Nanobody substitutions against a peptidase

The target was a peptidase, possibly a single domain of it. The site lay mainly on helices, with a strand and some loop residues alongside. All structures and changes in binding described here were computed, not measured.

Target sequence: MIKSFGHRALKRLYEQDDGSRLPQDMVPRIAAILAALDSAGSPQDLDRPSLRLHPLKGKRQGKWAVTVRANWRITFSMSDGNAFDVDFEDYH

Starting nanobody: EVQLAESGGGLVEPGGSLRLSCAASGRISDFNFMGWGRQAPGKQRELVATIIAGRGPMYVDSVKGRFTISRDNAKNTVYLQMNSLKPEDTAVYYCNALDLDSSDLGPNSWGQGTQVTVSS

The two are predicted to dock like this:
Amino acid sequence: MIKSFGHRALKRLYEQDDGSRLPQDMVPRIAAILAALDSAGSPQDLDRPSLRLHPLKGKRQGKWAVTVRANWRITFSMSDGNAFDVDFEDYH
Amino acid sequence: EVQLAESGGGLVEPGGSLRLSCAASGRISDFNFMGWGRQAPGKQRELVATIIAGRGPMYVDSVKGRFTISRDNAKNTVYLQMNSLKPEDTAVYYCNALDLDSSDLGPNSWGQGTQVTVSS
């Protein structure tokens, strides 16, 4: 399950099925990623070819990232089958 | 590469109905997401109806109660039933699909579109 969000528009999409606050061409993929996170038991459950799952380093160690498109990522941490601090970022 | 082909658009009077179809080259039961978006002249493309694996159909407020998305796995087709059409529904309608296990499906996997025009 997803337990917390760092991004209000992701939370709105997840809780209210309302993607109006996100880039509309990205909403289908964001929604699919959130659904996969909701059912994931570990970060490795998101190790899918199109997602390019990778761990983050440094101050963000313990977090993971998957690709939405171009430089845009969804980042998260996981513990005991739950996802935390799910965020949507432009990764430069 | 997954290919999507929309059909069923046309010219219809306000209050009328249309049924759009989206044929896919891949098996639709494998997709994490199937949906319909639309783009009116001078506006950004918006999603109007979606099916996400593990969730029910979802609709934007402007079409709720009027549009119904469905899929038929035997025919490998996704449908959009559009009832009580309004001039504001005039747009090119696009089908979209995602398969997270395919590196060939990107965020821009849309069909060529089918025109829907609602005018008196």

Numbering runs sequentially along each chain, without an antibody scheme. The site combined small nonpolar residues (P28, A31, A32), several arginines (R29, R48, R52, R69) and the acidic D17. At the start, binder F33 lay against target P28, L98 against target R29, and L100 against target A32 and L51. Binder R55 and D101 formed salt bridges with target D17 and R48, respectively. Each variant was made from the best design so far, called the parent, and compared with it.

1. With N32→D in CDR1 and L105→A in CDR3, computed binding went up, and the variant became the parent. Binder N32 had only grazed target R48, whereas D32 formed a salt bridge with it, a plausible source of the gain. Binder A105, like the leucine, made only light contacts. Binder L100 gained packing on target R48, while R55 lost a hydrogen bond to the target's Y14 backbone.

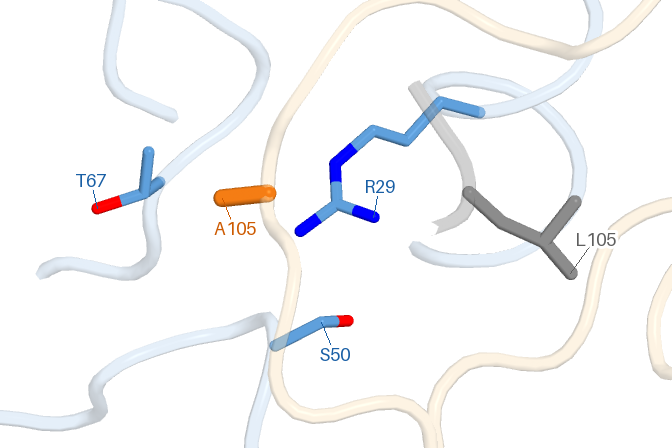
L105→A near target R29, S50 and T67, with the old binder laid onto the new pose (old side chain gray, new orange, target residues blue). Dashes in these pictures mark polar contacts in a single prediction; the text counts only contacts that most of the models share.

2. I52→V and M58→Q in CDR2, with S102→D and S103→P in CDR3, raised computed binding and were carried forward. The shorter V52 settled against target A31, which isoleucine had only brushed, and P103 packed on target P49. Binder Q58 stayed against target D17, and R55 regained its hydrogen bond, though D102 lost a backbone bond to target S50. Closer nonpolar fit may have outweighed that loss.

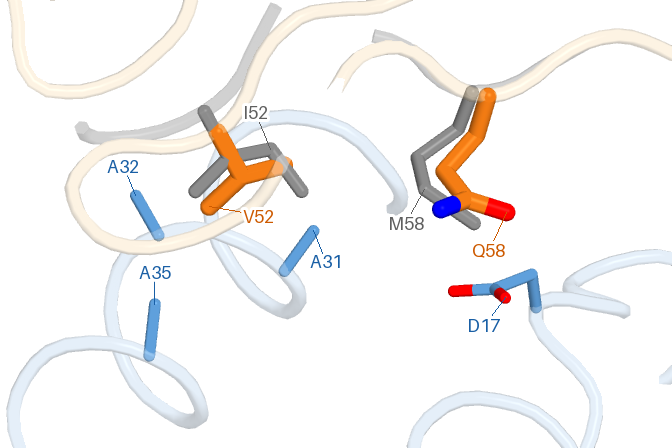
I52→V and M58→Q with target D17, A31, A32 and A35.

3. Computed binding rose with F31→L in CDR1 and N108→L in CDR3, giving a new parent. Neither residue at binder position 31 touched the target steadily. Binder L108 gave up the asparagine's hydrogen bond to the target's D25 backbone but still packed on target P28. Leucine may suit that nonpolar ring, but the contacts, which also thinned around binder L100, did not explain the gain.

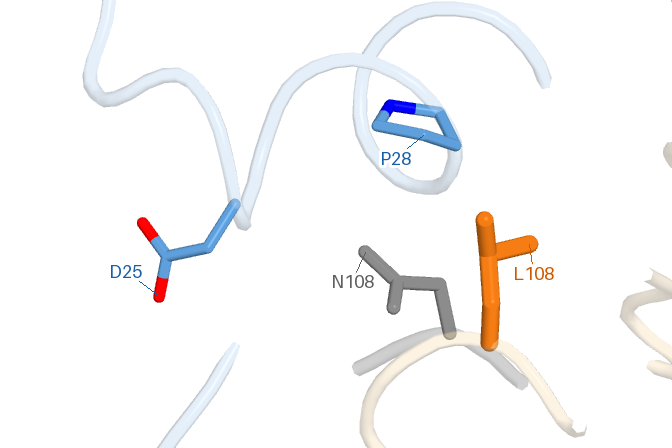
N108→L beside target D25 and P28.

4. F33→L in CDR1 and L108→I in CDR3 sent computed binding sharply down, and the parent was kept. Both positions packed on target P28 before and after, so no lost contact accounted for the drop. Aromatic faces often sit well against proline, and the change in side-chain shape may have mattered.

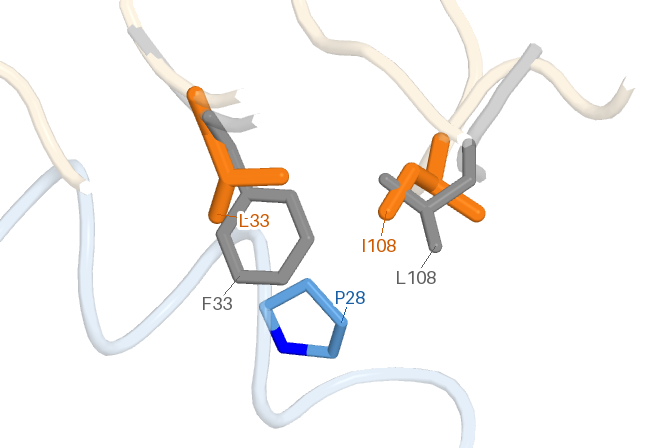
F33→L and L108→I around target P28.

5. Combining V52→I in CDR2 with A105→Q in CDR3 lowered computed binding greatly, so neither was retained. The restored isoleucine again only skimmed target A31 and its neighbours, where valine had packed. Binder Q105 added nothing to alanine's light contact with target R29 and S50. Both positions may have had little use for extra bulk.

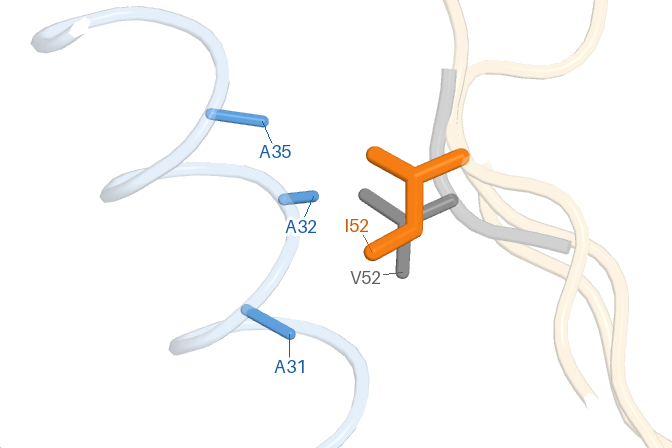
V52→I facing target A31, A32 and A35.

6. For F33→V in CDR1 with L98→I, D101→H and A105→L in CDR3, computed binding fell steeply and the parent stood. The variant could not be placed reliably on the target. The replaced residues had packed on target P28 and R29 and supplied a salt bridge to target R48, so several supports were disturbed together.

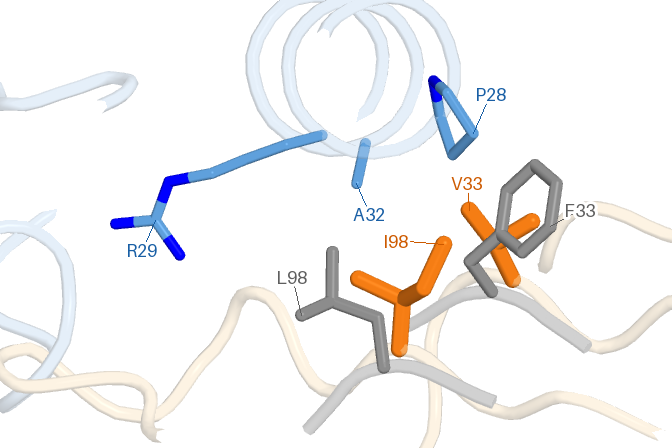
L98→I and F33→V near target P28, R29 and A32, with the variant laid onto the parent's pose.

7. F33→K in CDR1 and L108→M in CDR3 brought a large fall in computed binding and were discarded. Both original residues had rested on target P28, and the variant's position was uncertain. Lysine was probably a poor partner for a proline next to the positively charged target R29.

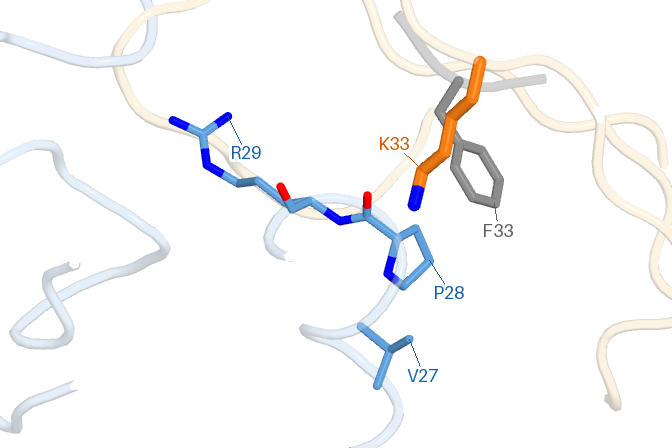
F33→K near target V27, P28 and R29, with the variant laid onto the parent's pose.

8. G106→Y and P107→E, both in CDR3, increased computed binding, and this variant took over as parent. Glycine had hardly reached target R29, but Y106 packed against it and hydrogen-bonded to target R52. Binder E107 formed a salt bridge with target R69, where proline had made no lasting contact. Binder L100 also recovered contacts with target A32 and S50. An aromatic ring and a carboxylate both suit arginines, though their contributions were not separated.

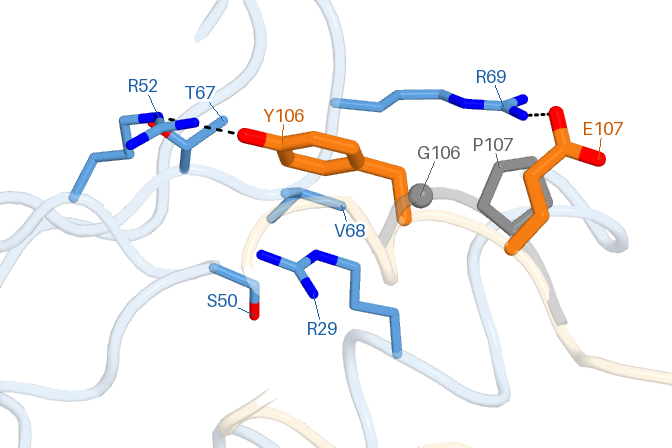
G106→Y and P107→E among target R29, R52 and R69.

9. Computed binding dropped markedly with D32→W in CDR1 and D101→W in CDR3, which were not kept. Binder W32 packed on target A32 and A36, and W101 on target R48 and P49, but both salt bridges to that arginine vanished. Binder L100 lost contacts too. Bulk apparently could not replace charge pairing here.

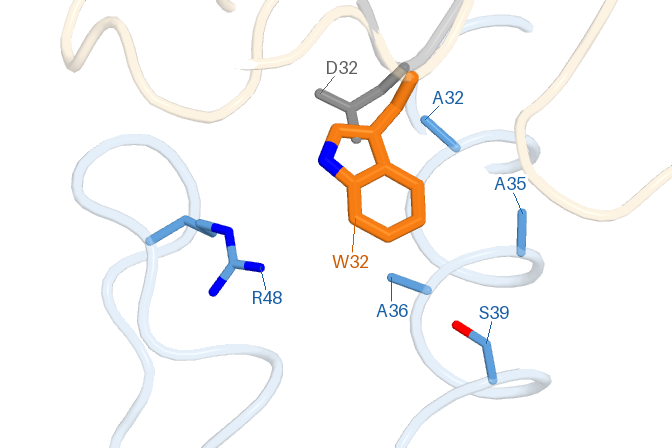
D32→W near target A32, A36 and R48.

10. The CDR3 pair L98→E and D101→Y cut computed binding heavily, leaving the parent in place. No dependable model of the complex emerged. Glutamate might in principle have paired with target R29, but it replaced a leucine that packed there, while tyrosine removed a charge partner of target R48.

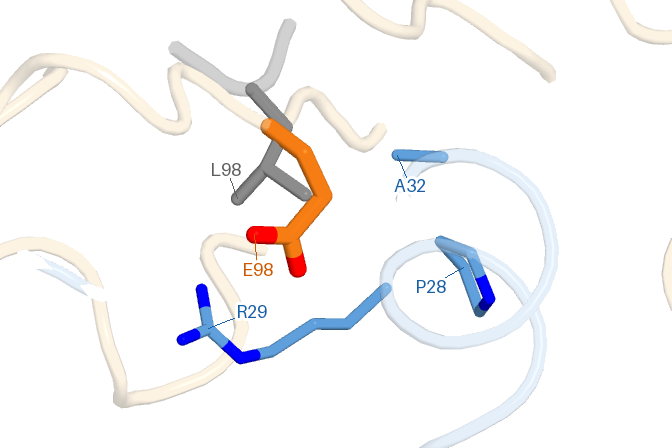
L98→E near target P28, R29 and A32.

11. D99→S, A105→G, Y106→F and E107→R, all in CDR3, left computed binding about the same, and the parent was retained. Binder position 99 remained peripheral, and G105 kept alanine's backbone hydrogen bond to target R29. Binder F106 packed on target R29 and R69 without tyrosine's bond to target R52. Binder R107 packed on target R69 despite their like charges. The lost polar contacts were perhaps dispensable, or offset by new packing, including binder L100 on target I33.

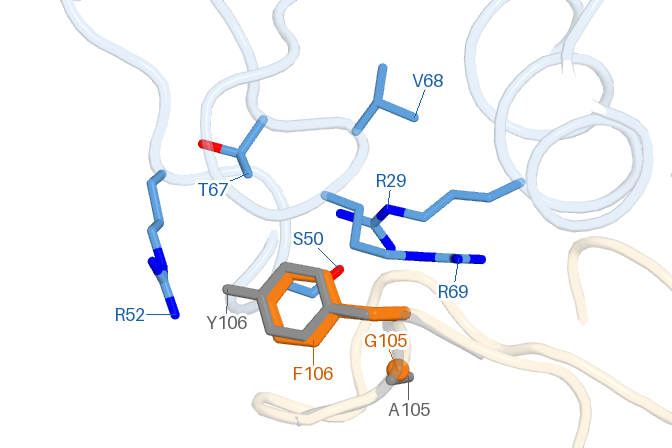
Y106→F and A105→G near target R29, R52 and R69.

12. With D32→N in CDR1 and Q58→K in CDR2, computed binding went down, and both were dropped. Asparagine, similar in size to aspartate but neutral, lost the salt bridge to target R48. Binder K58 lay against target D17 without forming a salt bridge or keeping the hydrogen bond Q58 made in the parent. Either loss could have contributed.

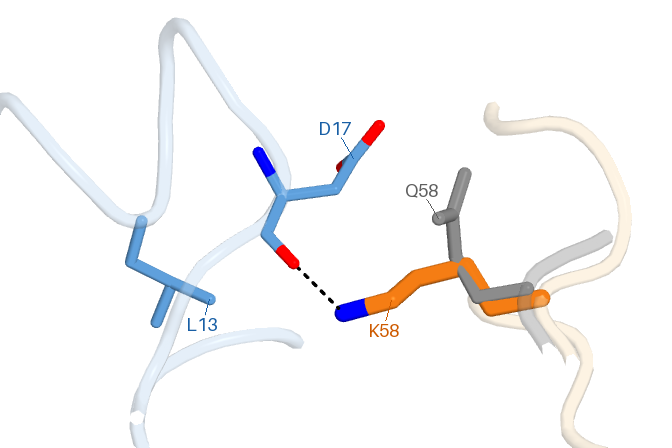
Q58→K beside target L13 and D17.

13. A steep decline in computed binding followed P103→D and Y106→G in CDR3, so the parent stayed. Binder D103 still packed on target P49 and gained a salt bridge to target R52, but G106 lost the tyrosine's packing and hydrogen bond. Since the phenylalanine variant had held level, losing the ring was a likely factor, as was a more flexible loop.

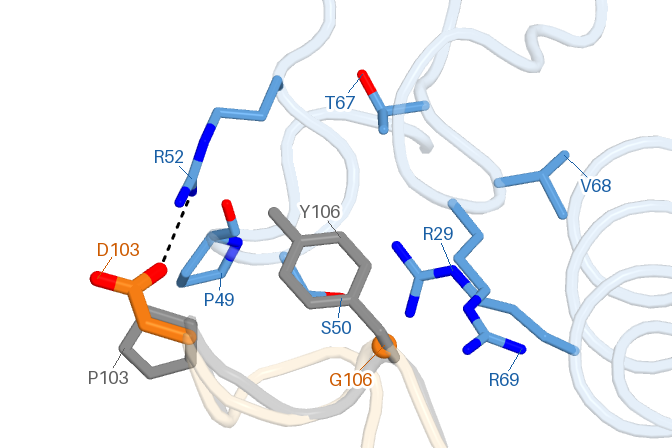
Y106→G and P103→D with target R29, P49 and R52.

14. V52→N in CDR2 and P103→Y in CDR3 took computed binding far down and were set aside. Polar N52 made only glancing contact with target A31 and A35, whose methyl groups offer no hydrogen-bond partner. Binder Y103 still packed on target P49, though it would not restrain the loop as proline does.

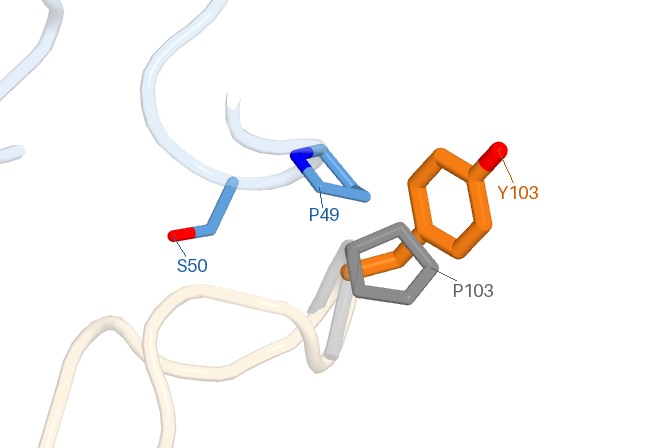
P103→Y beside target P49 and S50.

15. Computed binding was much lower with F33→M in CDR1 and Q58→H in CDR2, and the parent was unchanged. Binder M33 still met target P28, but without a flat ring. Binder H58 touched target D17 but lacked glutamine's hydrogen bond, and L100 lost its packing on target A32. These changes may have added up.

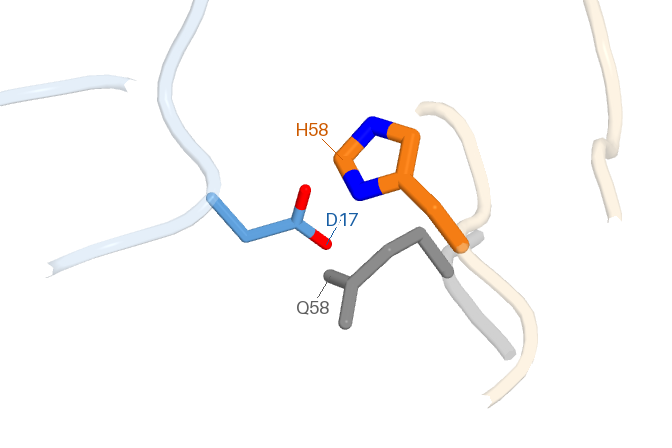
Q58→H next to target D17.

16. L100→D and P103→E in CDR3 reduced computed binding drastically and went no further. The variant's placement was unreliable. In the parent, binder L100 had packed among target A32, R48 and L51 while its backbone hydrogen-bonded to target S50, and P103 had rested on target P49. Charges probably suited these largely nonpolar contacts poorly, despite the nearby arginines.

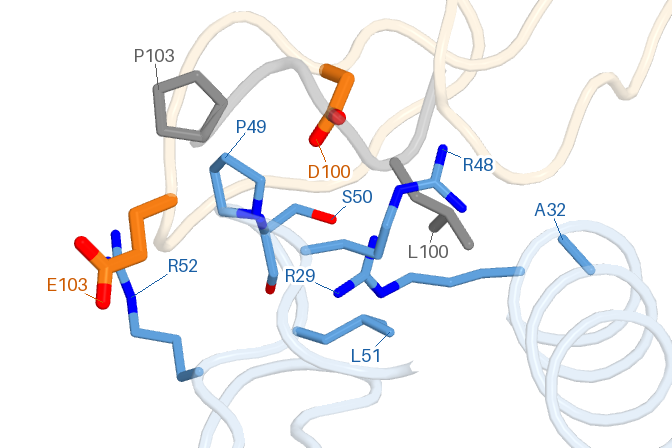
L100→D and P103→E near target A32, R48, P49 and L51, with the variant laid onto the parent's pose.

17. With F33→V in CDR1 and L98→W in CDR3, computed binding fell a long way, and neither was adopted. Binder V33 kept contact with target P28, and W98 extended from target R29 to A32. However, binder Q58 lost its hydrogen bond, and L100 and D101 each lost some packing, suggesting that the altered shapes unsettled the wider interface.

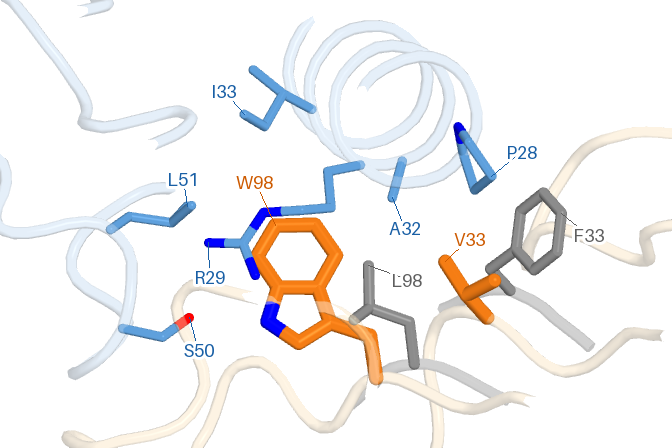
L98→W and F33→V with target P28, R29 and A32.

18. F33→W in CDR1 plus L98→Y in CDR3 drove computed binding strongly down, and the parent was kept. Both larger rings retained the old contacts, with W33 also reaching target A31 and Y98 reaching target P28. The contacts did not explain the fall, although crowding was possible.

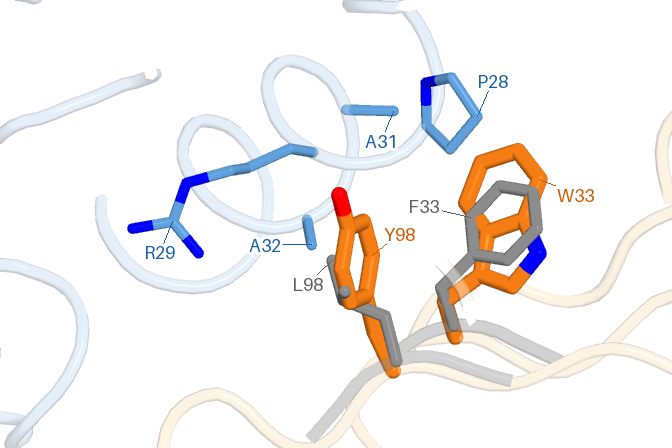
L98→Y and F33→W around target P28, R29 and A31.

19. Computed binding went down substantially with D32→F in CDR1 and R55→Y in CDR2, so these were not carried forward. Binder F32 packed on target A32, A36 and R48. Binder Y55 packed on target Y14, L34, A35 and D38, and traded a hydrogen bond to the Y14 backbone for one to L34. Their salt bridges to target R48 and D17 disappeared, as did binder Q58's hydrogen bond, and the added packing apparently did not compensate.

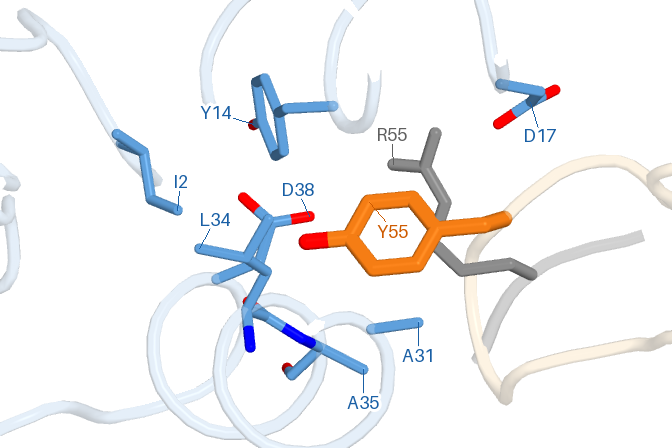
R55→Y among target Y14, D17, L34, A35 and D38.

The best design was variant 8, which included the substitutions of variants 1, 2 and 3. Its computed binding was far above that of the starting nanobody, and its interface was modelled with confidence.

Final nanobody: EVQLAESGGGLVEPGGSLRLSCAASGRISDLDFMGWGRQAPGKQRELVATIVAGRGPQYVDSVKGRFTISRDNAKNTVYLQMNSLKPEDTAVYYCNALDLDDPDAYELSWGQGTQVTVSS

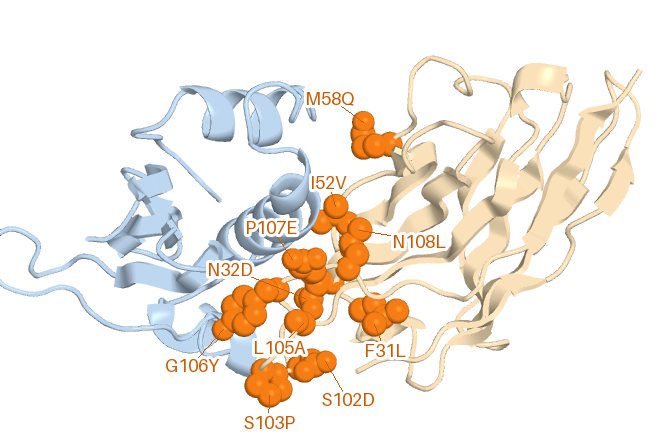
The final complex, with the target pale blue, the binder pale orange and side chains that differ from the start as orange spheres.

Because substitutions always came in groups, each position's preference remained an inference. The predictions favored a close-fitting nonpolar core: binder F33 and L108 on target P28, V52 on target A31, L98 on target R29, P103 on target P49, and L100 between target A32 and L51, with its backbone bonded to target S50. Around that core they favored aspartates at binder 32 and 101 for target R48, and binder R55 and Q58 for target D17. In CDR3, a small residue at 105 and an aromatic ring at 106 suited target R29, while position 107 appeared tolerant of either charge.

The predictions disfavored replacing binder F33 or L98, putting charges into the core, and exchanging the salt bridges at binder 32, 55 and 101 for aromatic bulk, even where the larger side chain touched more of the target.